# Reading a charged, greasy patch on a NifU scaffold domain

The target is the N-terminal domain of a NifU-type iron-sulfur cluster assembly protein from an Opitutae bacterium. The binder is a nanobody, which meets it mainly through three loops. The site poses a mixed problem: a helix carries positive and negative charges side by side, while nearby strands and loops offer greasy side chains and exposed backbone. A binder must pair the charges and cover the greasy parts at once. Every structure and every outcome here is computed from models of the two proteins together; none is a laboratory measurement.

Target sequence: MAFNALEDPIHREILEEHARSPRCQKFLDSFTHSANWISEKTGNRCEVTANINNQIVRDIYFKSQGSALSIACGSIMCCEVKGMATREVKNLCFSLSEYVLKGTEFSLFGDLEVYRTIIRFSERHDCSLLCWRALEKSLNH

Starting nanobody sequence: DVQLQASGGGSVQAGGSLRLSCVASQNLSSLISIGWYRQVPGSQRERVALIVDDIIDYAGSVEGRFTISRDNAKNSIYLQMNNLKPEDSAVYYCRAMLNGQYWGQGTQVTVSS

Predicted starting complex, target first:
């Protein structure tokens, strides 16, 4: 199991399920927004494509060339942000990064609750945020 | 933290109307978004109506029948629900986003045929 070191069995199962059967992992043929992010530390890459209409994320997809954790986190990301307004998504990208990297208070929700465990493993922070950085970049033209 | 208190649910025959209210604990302008969701037992909560700045978005299933509005002086939003159908029966929740998501208590809407 790719996540055996994680102490919370519920969070581990969420991450394992998303890694095994990731939602929204593909490229869109037609999209309004796209970006990629390449980690300077690892060279791992996540690409995000999205259709945004009236400032609402109507569809979103990702493709990660990285760890099982980055795939799981990209899957969770797409599930949580679909249907959100772009202003909500920009705030979420920033707040989650601040929570993970600096411990800044953030009210986790849904499958993002797994970040309560991830924050304790500094070596996993980069890959857990990989797709979020691509998403944020895609919204900042 | 944002506290939200929803009210106005009830029972009504198909074709009728109800008006939901939600009072927030702080100025609406301080929130990133505020709106209405609904949930039928055994299903995920679905978005019904959302206000983000000057943008209003409705779920397709309610567009033309439901109207969200706000009163900034009262820190309140409303959902006017017209031409109600049995499939609109659900628990309705007020939701706000700030530094996370905040949910009010649900209010039951029941539409009988």
């Amino acid at each position: 199991m790719a996540f055996n070191a994680l102490e919370d069995p519920i969070h581990r199962e969420i991450l394992e399920e998303h890694a095994r059967s990731p939602r929204c992992q593909k490229f869109l043929d037609s999209f309004t927004h796209s970006a990629n992010w390449i980690s300077e530390k690892t060279g791992n890459r996540c690409e995000v494509t999205a259709n945004i209409n009236n400032q609402i994320v109507r569809d979103i997809y990702f493709k990660s060339q990285g760890s099982a954790l980055s795939i799981a986190c990209g899957s969770i990301m797409c599930c949580e942000v679909k249907g959100m307004a772009t202003r909500e998504v920009k705030n979420l990208c920033f707040s989650l990064s601040e929570y993970v990297l600096k411990g800044t208070e953030f009210s986790l929700f849904g499958d993002l609750e797994v970040y309560r465990t991830i924050i304790r493993f500094s070596e996993r922070h980069d890959c857990s945020l990989l797709c979020w950085r691509a998403l944020e970049k895609s919204l900042n033209h | 933290d944002v506290q939200l208190q929803a009210s106005g649910g009830g029972s009504v025959q198909a074709g009728g109307s109800l008006r939901l209210s939600c009072v927030a604990s702080q100025n609406l302008s301080s929130l990133i978004s505020i709106g209405w969701y609904r949930q039928v037992p055994g299903s995920q909560r679905e978005r019904v109506a959302l206000i983000v700045d000057d943008i209003i978005d409705y779920a397709g299933s309610v567009e033309g029948r439901f109207t969200i509005s706000r009163d900034n002086a009262k820190n309140s939003i409303y959902l006017q629900m017209n031409n109600l159908k049995p499939e609109d029966s659900a628990v309705y929740y007020c939701r706000a986003m700030l530094n996370g998501q905040y949910w009010g208590q649900g209010t039951q809407v029941t539409v009988s045929s």

Binder residues are numbered straight along the chain, not by an antibody scheme. At the start, the first loop's Ile32 and Ser33 and the third loop's Arg95 lie on the target helix around Arg87, Glu88 and Asn91. The second loop reaches Arg87 and the strand residues Ile56 and Arg58. Framework Arg47 hydrogen-bonds to the backbone of the target's Gly83.

## Loops against the charged helix

What happens when all three loops change together? This mutant has lysine in place of Ser33, proline in place of Val52 and glycine in place of Asn99. Ser33 hydrogen-bonds to the target's Glu88, Val52 packs against Ala85 and Arg87, and Asn99 pairs backbone to backbone with Ser107.

Prediction: the mutant comes out far behind the working design, which stays as it was. The model cannot place it reliably, so there are no new contacts to read. Proline stiffens a chain and glycine loosens it, which may matter here, but the three effects cannot be separated.

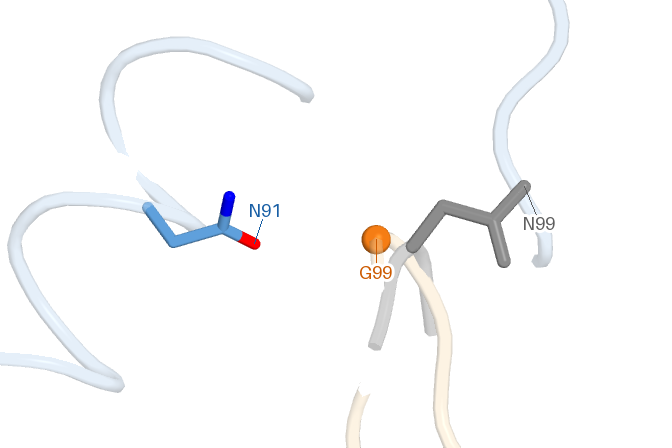
Glycine in place of Asn99, laid onto the earlier design's pose, with the old side chain gray, the new one orange and the target's Asn91 blue. Here and below, any dashes link polar atoms that lie close in one sampled model; the text goes by what most predictions agree on, which may be fewer bonds.

Could a large aromatic ring serve at the second loop's Asp53? That aspartate forms a salt bridge with the target's Arg87, and the substitution is tryptophan.

Prediction: tryptophan is expected to reduce affinity greatly, and the working design is kept. No dependable pose emerges. A likely reason is charge: tryptophan has none to offer Arg87.

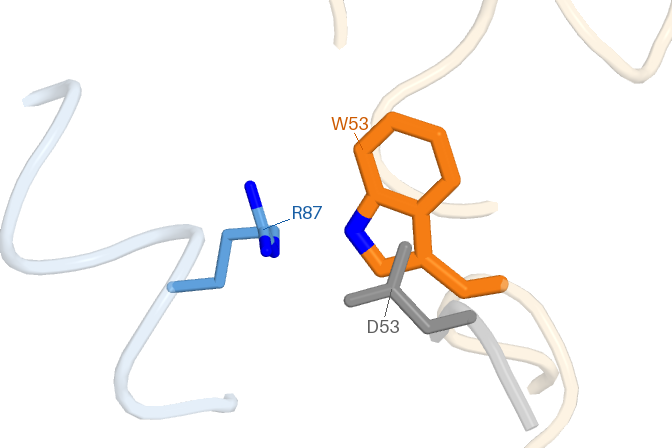
Tryptophan in place of Asp53, near the target's Arg87.

Does Ser33 have room for a negative charge? Here aspartate alone replaces the serine that hydrogen-bonds to the target's Glu88.

Prediction: far behind again, so serine remains. The pose is too uncertain to interpret, but placing one acid beside another probably introduces repulsion.

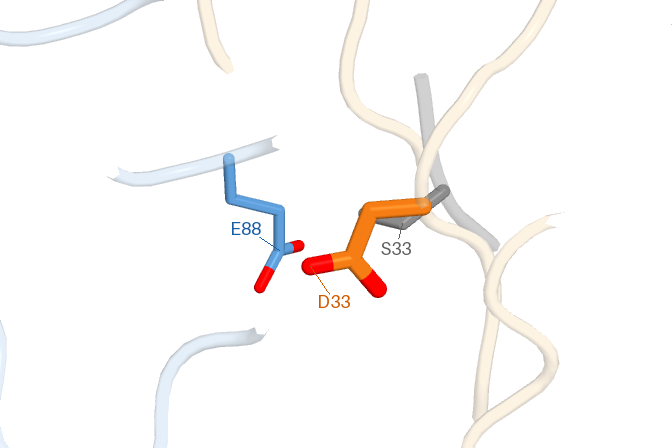
Aspartate in place of Ser33, laid onto the earlier design's pose, near the target's Glu88.

## The third loop over Phe109

How does a flat ring compare with a flexible chain at position 97? Met97 packs against the target's Glu88 and Phe109, and phenylalanine takes its place.

Prediction: phenylalanine comes out ahead and joins the working design. It still covers Glu88 and Phe109, and now also reaches the target's Met84 and Asn91. The broad aromatic surface seems to suit this largely greasy spot.

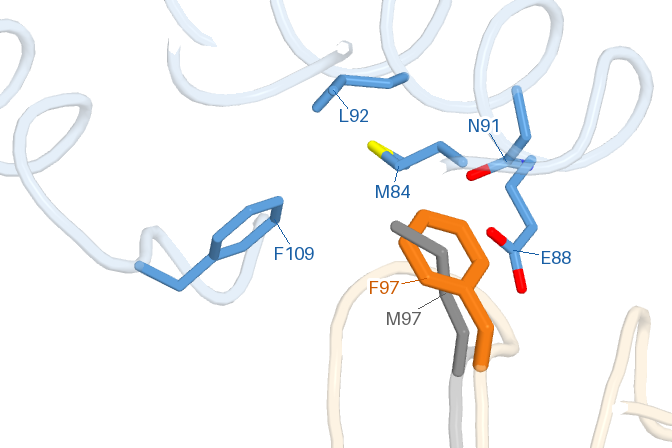
Phenylalanine in place of Met97, with the target's Met84, Glu88, Asn91, Leu92 and Phe109.

Can the second and third loops be adjusted together? This mutant combines threonine in place of Val52, glutamate in place of Asp57 and lysine in place of Asn99. Val52 packs against the target's Ala85 and Arg87. Asp57 hydrogen-bonds to Asn54, packs on Ile56 and forms a salt bridge with Arg58. Asn99 makes only light contact with Asn91, Phe106 and Ser107.

Prediction: the trio is expected to enhance affinity, and all three substitutions are carried forward. Lys99 now packs on the target's Ser95 and Phe106, and its backbone hydrogen-bonds to Asn91 and Ser107. Glu57 keeps the salt bridge, while Thr52 touches its neighbors only faintly. Lysine's longer chain may explain the wider reach at 99, though this mutant alone cannot assign the credit.

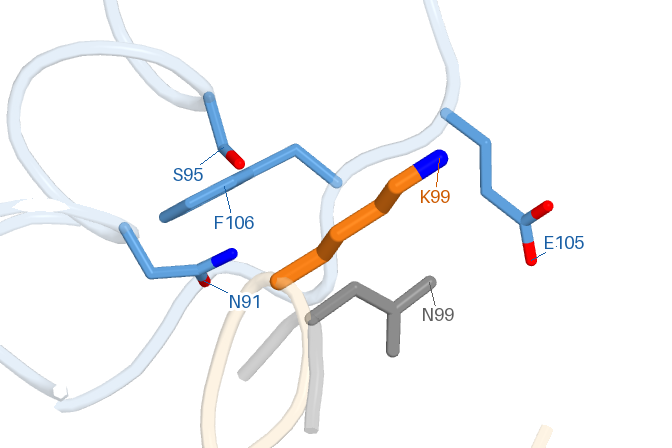
Lysine in place of Asn99, with the target's Asn91, Ser95, Glu105 and Phe106.

Is a polar side chain the best partner for the target's Phe109? Gln101 packs against that ring, and methionine replaces it.

Prediction: methionine comes out ahead and is kept. It still lies against Phe109, and its backbone now hydrogen-bonds to the target's Ser107. Elsewhere, the binder's Asp54 gains a salt bridge with Arg87. A nonpolar chain is plausibly the better match for an aromatic ring.

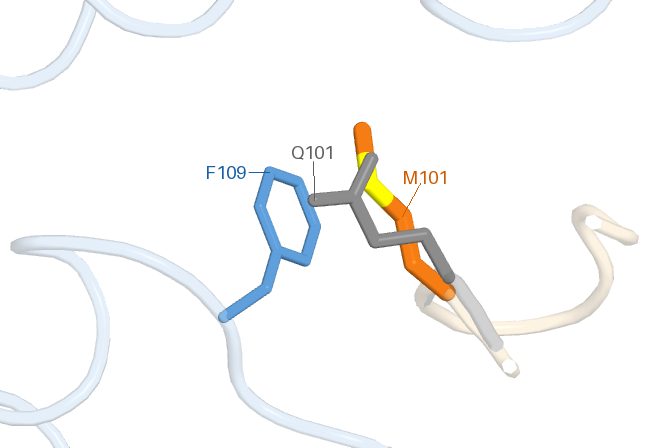
Methionine in place of Gln101, beside the target's Phe109.

## From Gln55 to Asn91

How much trimming can the interface take? Valine replaces Ile55, threonine replaces Arg95 and phenylalanine replaces Tyr102. Ile55 packs on the target's Gln55 and Ile56, Arg95 forms a salt bridge with Glu88, and Tyr102 packs on Ser107.

Prediction: this mutant falls far behind, and none of its substitutions is adopted. The model offers no trustworthy pose. Losing arginine's charge opposite Glu88 is a reasonable suspect, but the other two changes came with it.

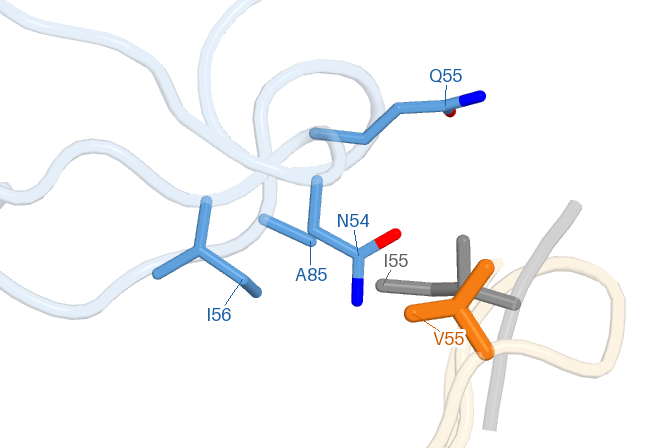
Valine in place of Ile55, with the target's Asn54, Gln55, Ile56 and Ala85.

Does the size of the greasy residue at 98 matter? Leu98 only grazes the target's Asn91, and valine is slightly smaller.

Prediction: the two are about level, so leucine stays. Valine makes the same faint contact, which fits a position with little role at the interface.

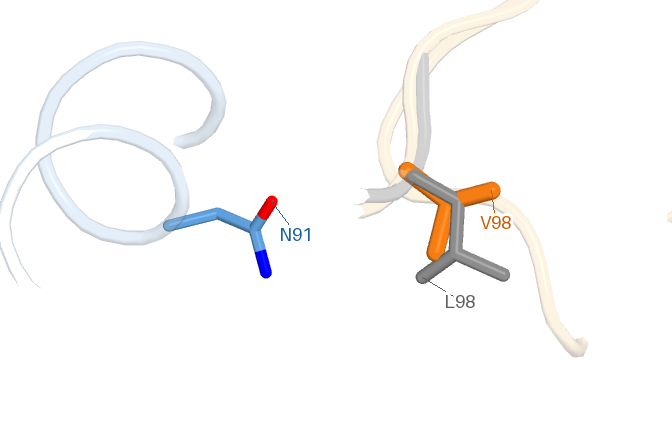
Valine in place of Leu98, near the target's Asn91.

What if two small trims accompany a new charge? Valine replaces both Ile34 and Ile55, and glutamate replaces Met101. Ile34 has no steady contact with the target, Ile55 packs on Gln55 and Ile56, and Met101 covers Phe109 while its backbone bonds to Ser107.

Prediction: the mutant comes out behind, and the working design is unchanged. Glu101 keeps both of Met101's contacts, but Val55 shifts from the target's Ile56 to Asn54, and Lys99 no longer packs on Phe106. A charged chain is probably a poorer partner for Phe109, though the combination leaves the blame shared.

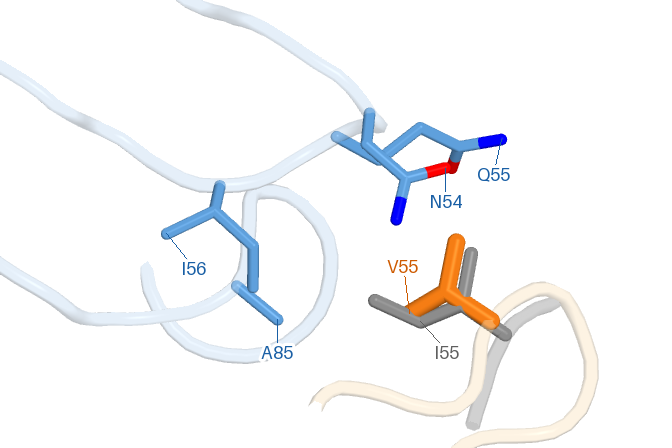
Valine in place of Ile55, in the mutant that also changes Ile34 and Met101, with the target's Asn54, Gln55, Ile56 and Ala85.

Does Lys99 matter by itself? Asparagine replaces it here with nothing else altered. The lysine packs on the target's Ser95 and Phe106, with backbone hydrogen bonds to Asn91 and Ser107.

Prediction: asparagine is expected to reduce affinity, so lysine stays. Only the backbone pairing with Ser107 survives at this position. Nearby, Asp54 lets go of the target's Gln55, and Phe97 of Leu92. Asparagine's shorter side chain likely covers less of the surface.

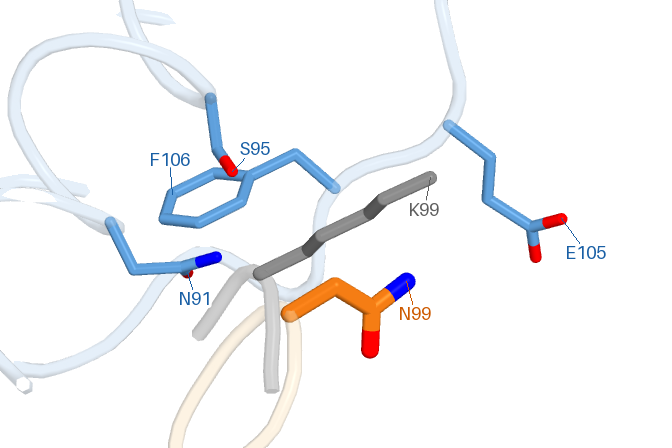
Asparagine in place of Lys99, with the target's Asn91, Ser95, Glu105 and Phe106.

## The acidic anchor at Arg58

What does the second loop's Glu57 contribute? Glycine removes its side chain, which hydrogen-bonds to the target's Asn54, packs on Ile56 and forms a salt bridge with Arg58.

Prediction: glycine comes out far behind, and glutamate is retained. Position 57 loses all steady contact. The binder's Asp54 also loses its salt bridge with Arg87 and its packing on Gln55, and Ile55 loses Ile56. With no side chain, glycine cannot answer Arg58's charge.

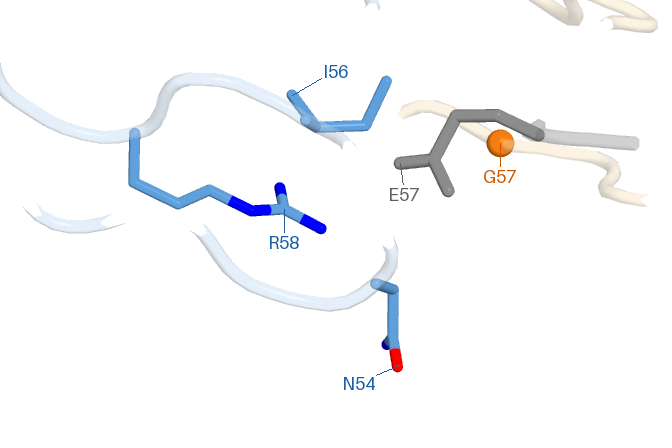
Glycine in place of Glu57, with the target's Asn54, Ile56 and Arg58.

## The third loop, revisited

Can the third loop be rebuilt with less charge and no ring? Asparagine replaces Arg95, leucine replaces Phe97 and leucine replaces Gly100. Arg95 bridges to the target's Glu88. Phe97 packs on Met84, Glu88, Asn91, Leu92 and Phe109, while Gly100 lightly touches Phe106, Ser107 and Phe109.

Prediction: far behind, with nothing carried forward. The mutant has no reliable pose. The lost positive charge at 95 may contribute, but the changes cannot be disentangled.

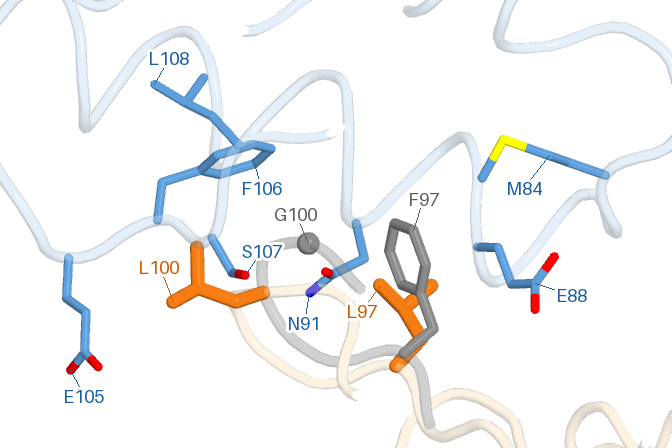
Leucine in place of both Phe97 and Gly100, laid onto the earlier design's pose, with the target's Met84, Glu88, Asn91, Glu105, Phe106, Ser107 and Leu108.

If a ring fits at 97, does a bigger one fit too? Tryptophan replaces Phe97, which rests on the target's Met84, Glu88, Asn91, Leu92 and Phe109.

Prediction: tryptophan comes out behind, and phenylalanine stays. The new ring keeps most of that packing and even hydrogen-bonds to Asn91. However, Lys99 loses its backbone bond to Asn91 and its packing on Ser95, and Asp54 loses Gln55. The extra bulk may disturb these neighbors.

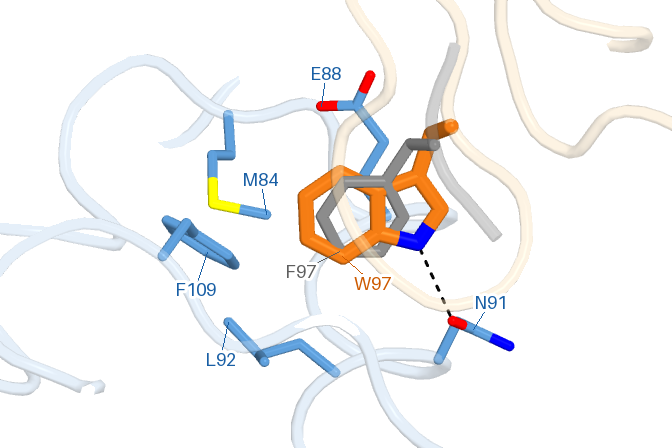
Tryptophan in place of Phe97, with the target's Met84, Glu88, Asn91, Leu92 and Phe109.

Can position 57 carry the opposite charge? Arginine replaces Glu57, alongside valine for Ile55 and methionine for Lys99. Glu57 pairs with the target's Arg58, Ile55 packs on Gln55 and Ile56, and Lys99 packs on Ser95 and Phe106.

Prediction: affinity is expected to drop sharply, and the working design holds. Arg57 bonds to the backbone of the target's Asn54 and packs on Gln55 and Ile56, but its salt bridge is gone. Val55 has no steady contact, Met99 loses Phe106, and Asp54 releases Arg87 and Gln55; Thr52 gains packing on Arg87. Like charges at 57 and Arg58 probably hurt, though three changes share the result.

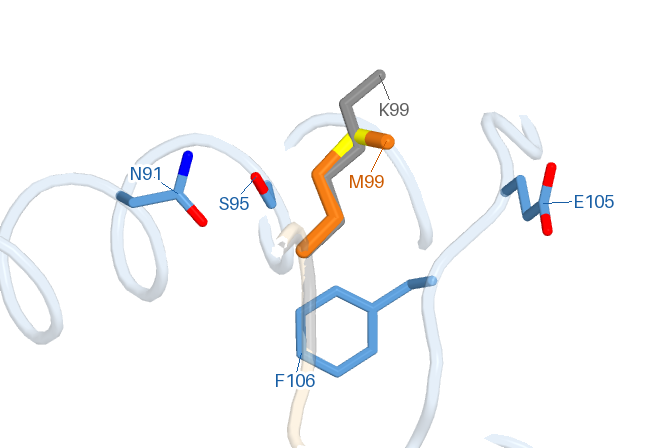
Methionine in place of Lys99, with the target's Asn91, Ser95, Glu105 and Phe106.

How little side chain will do against Phe109? Serine replaces Met101, which packs on that ring and bonds through its backbone to the target's Ser107.

Prediction: serine comes out far behind, so methionine remains. Both direct contacts persist, so they do not explain the size of the drop. Elsewhere, Asp54 loses Arg87 and Gln55, Lys99 loses Phe106, and Asp53 gains packing on Arg87. Serine is small and polar, which likely means weaker cover for Phe109.

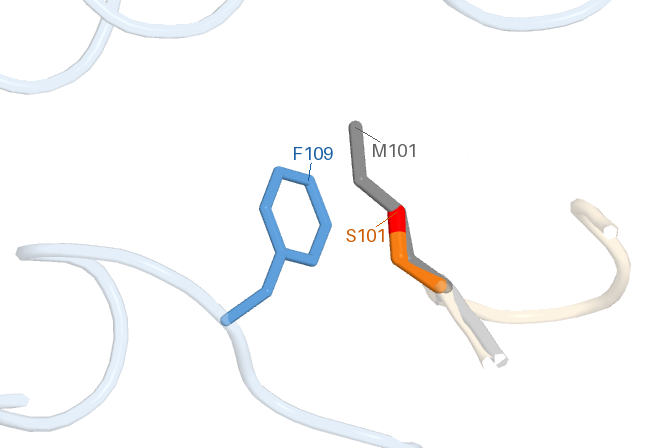
Serine in place of Met101, beside the target's Phe109.

## The design that emerges

The best design carries threonine at 52, glutamate at 57, phenylalanine at 97, lysine at 99 and methionine at 101. It is predicted to come out far ahead of the starting nanobody.

Final nanobody sequence: DVQLQASGGGSVQAGGSLRLSCVASQNLSSLISIGWYRQVPGSQRERVALITDDIIEYAGSVEGRFTISRDNAKNSIYLQMNNLKPEDSAVYYCRAFLKGMYWGQGTQVTVSS

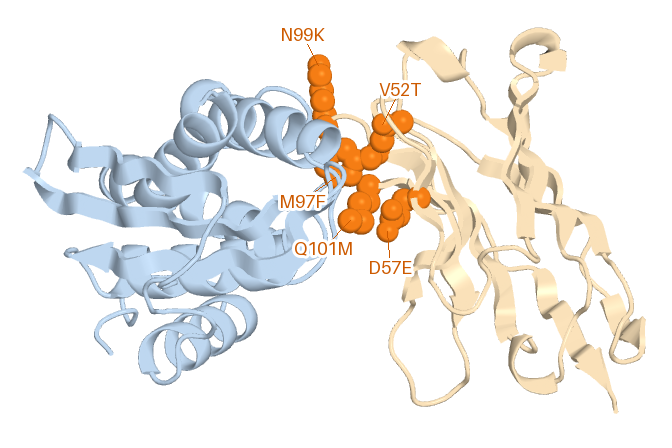
The whole final complex, with the target pale blue, the binder pale orange and the side chains that differ from the start as orange spheres.

## What this target wants from a binder

The predictions favor matching charge first. An acid at binder position 57 answers the target's Arg58; removing it costs a great deal, and a mutant with arginine there also fares badly. Acidic residues at 53 and 54 suit Arg87, and tryptophan at 53 is strongly disfavored. Opposite Glu88, the small, uncharged Ser33 is preferred to aspartate. Arg95 pairs with the same glutamate, and both mutants lacking it fall far behind, though always with other changes.

The third loop needs greasy cover of the right size. Phenylalanine at 97 is favored over both methionine and tryptophan. At 101, methionine is favored over glutamine and, by a wide margin, over serine; glutamate was seen only in company. At 99, lysine outperforms asparagine when tested alone, which supports a long side chain reaching Ser95 and Phe106.

Some questions stay open. Position 98 tolerates either leucine or valine. Valine at 55 appears only in mutants that fall behind, never alone, and threonine at 52 was never tested apart from its companions. The advice, then, is to keep the charge pairs, cover Phe109 with nonpolar side chains, and avoid like charges beside Glu88 and, more tentatively, Arg58.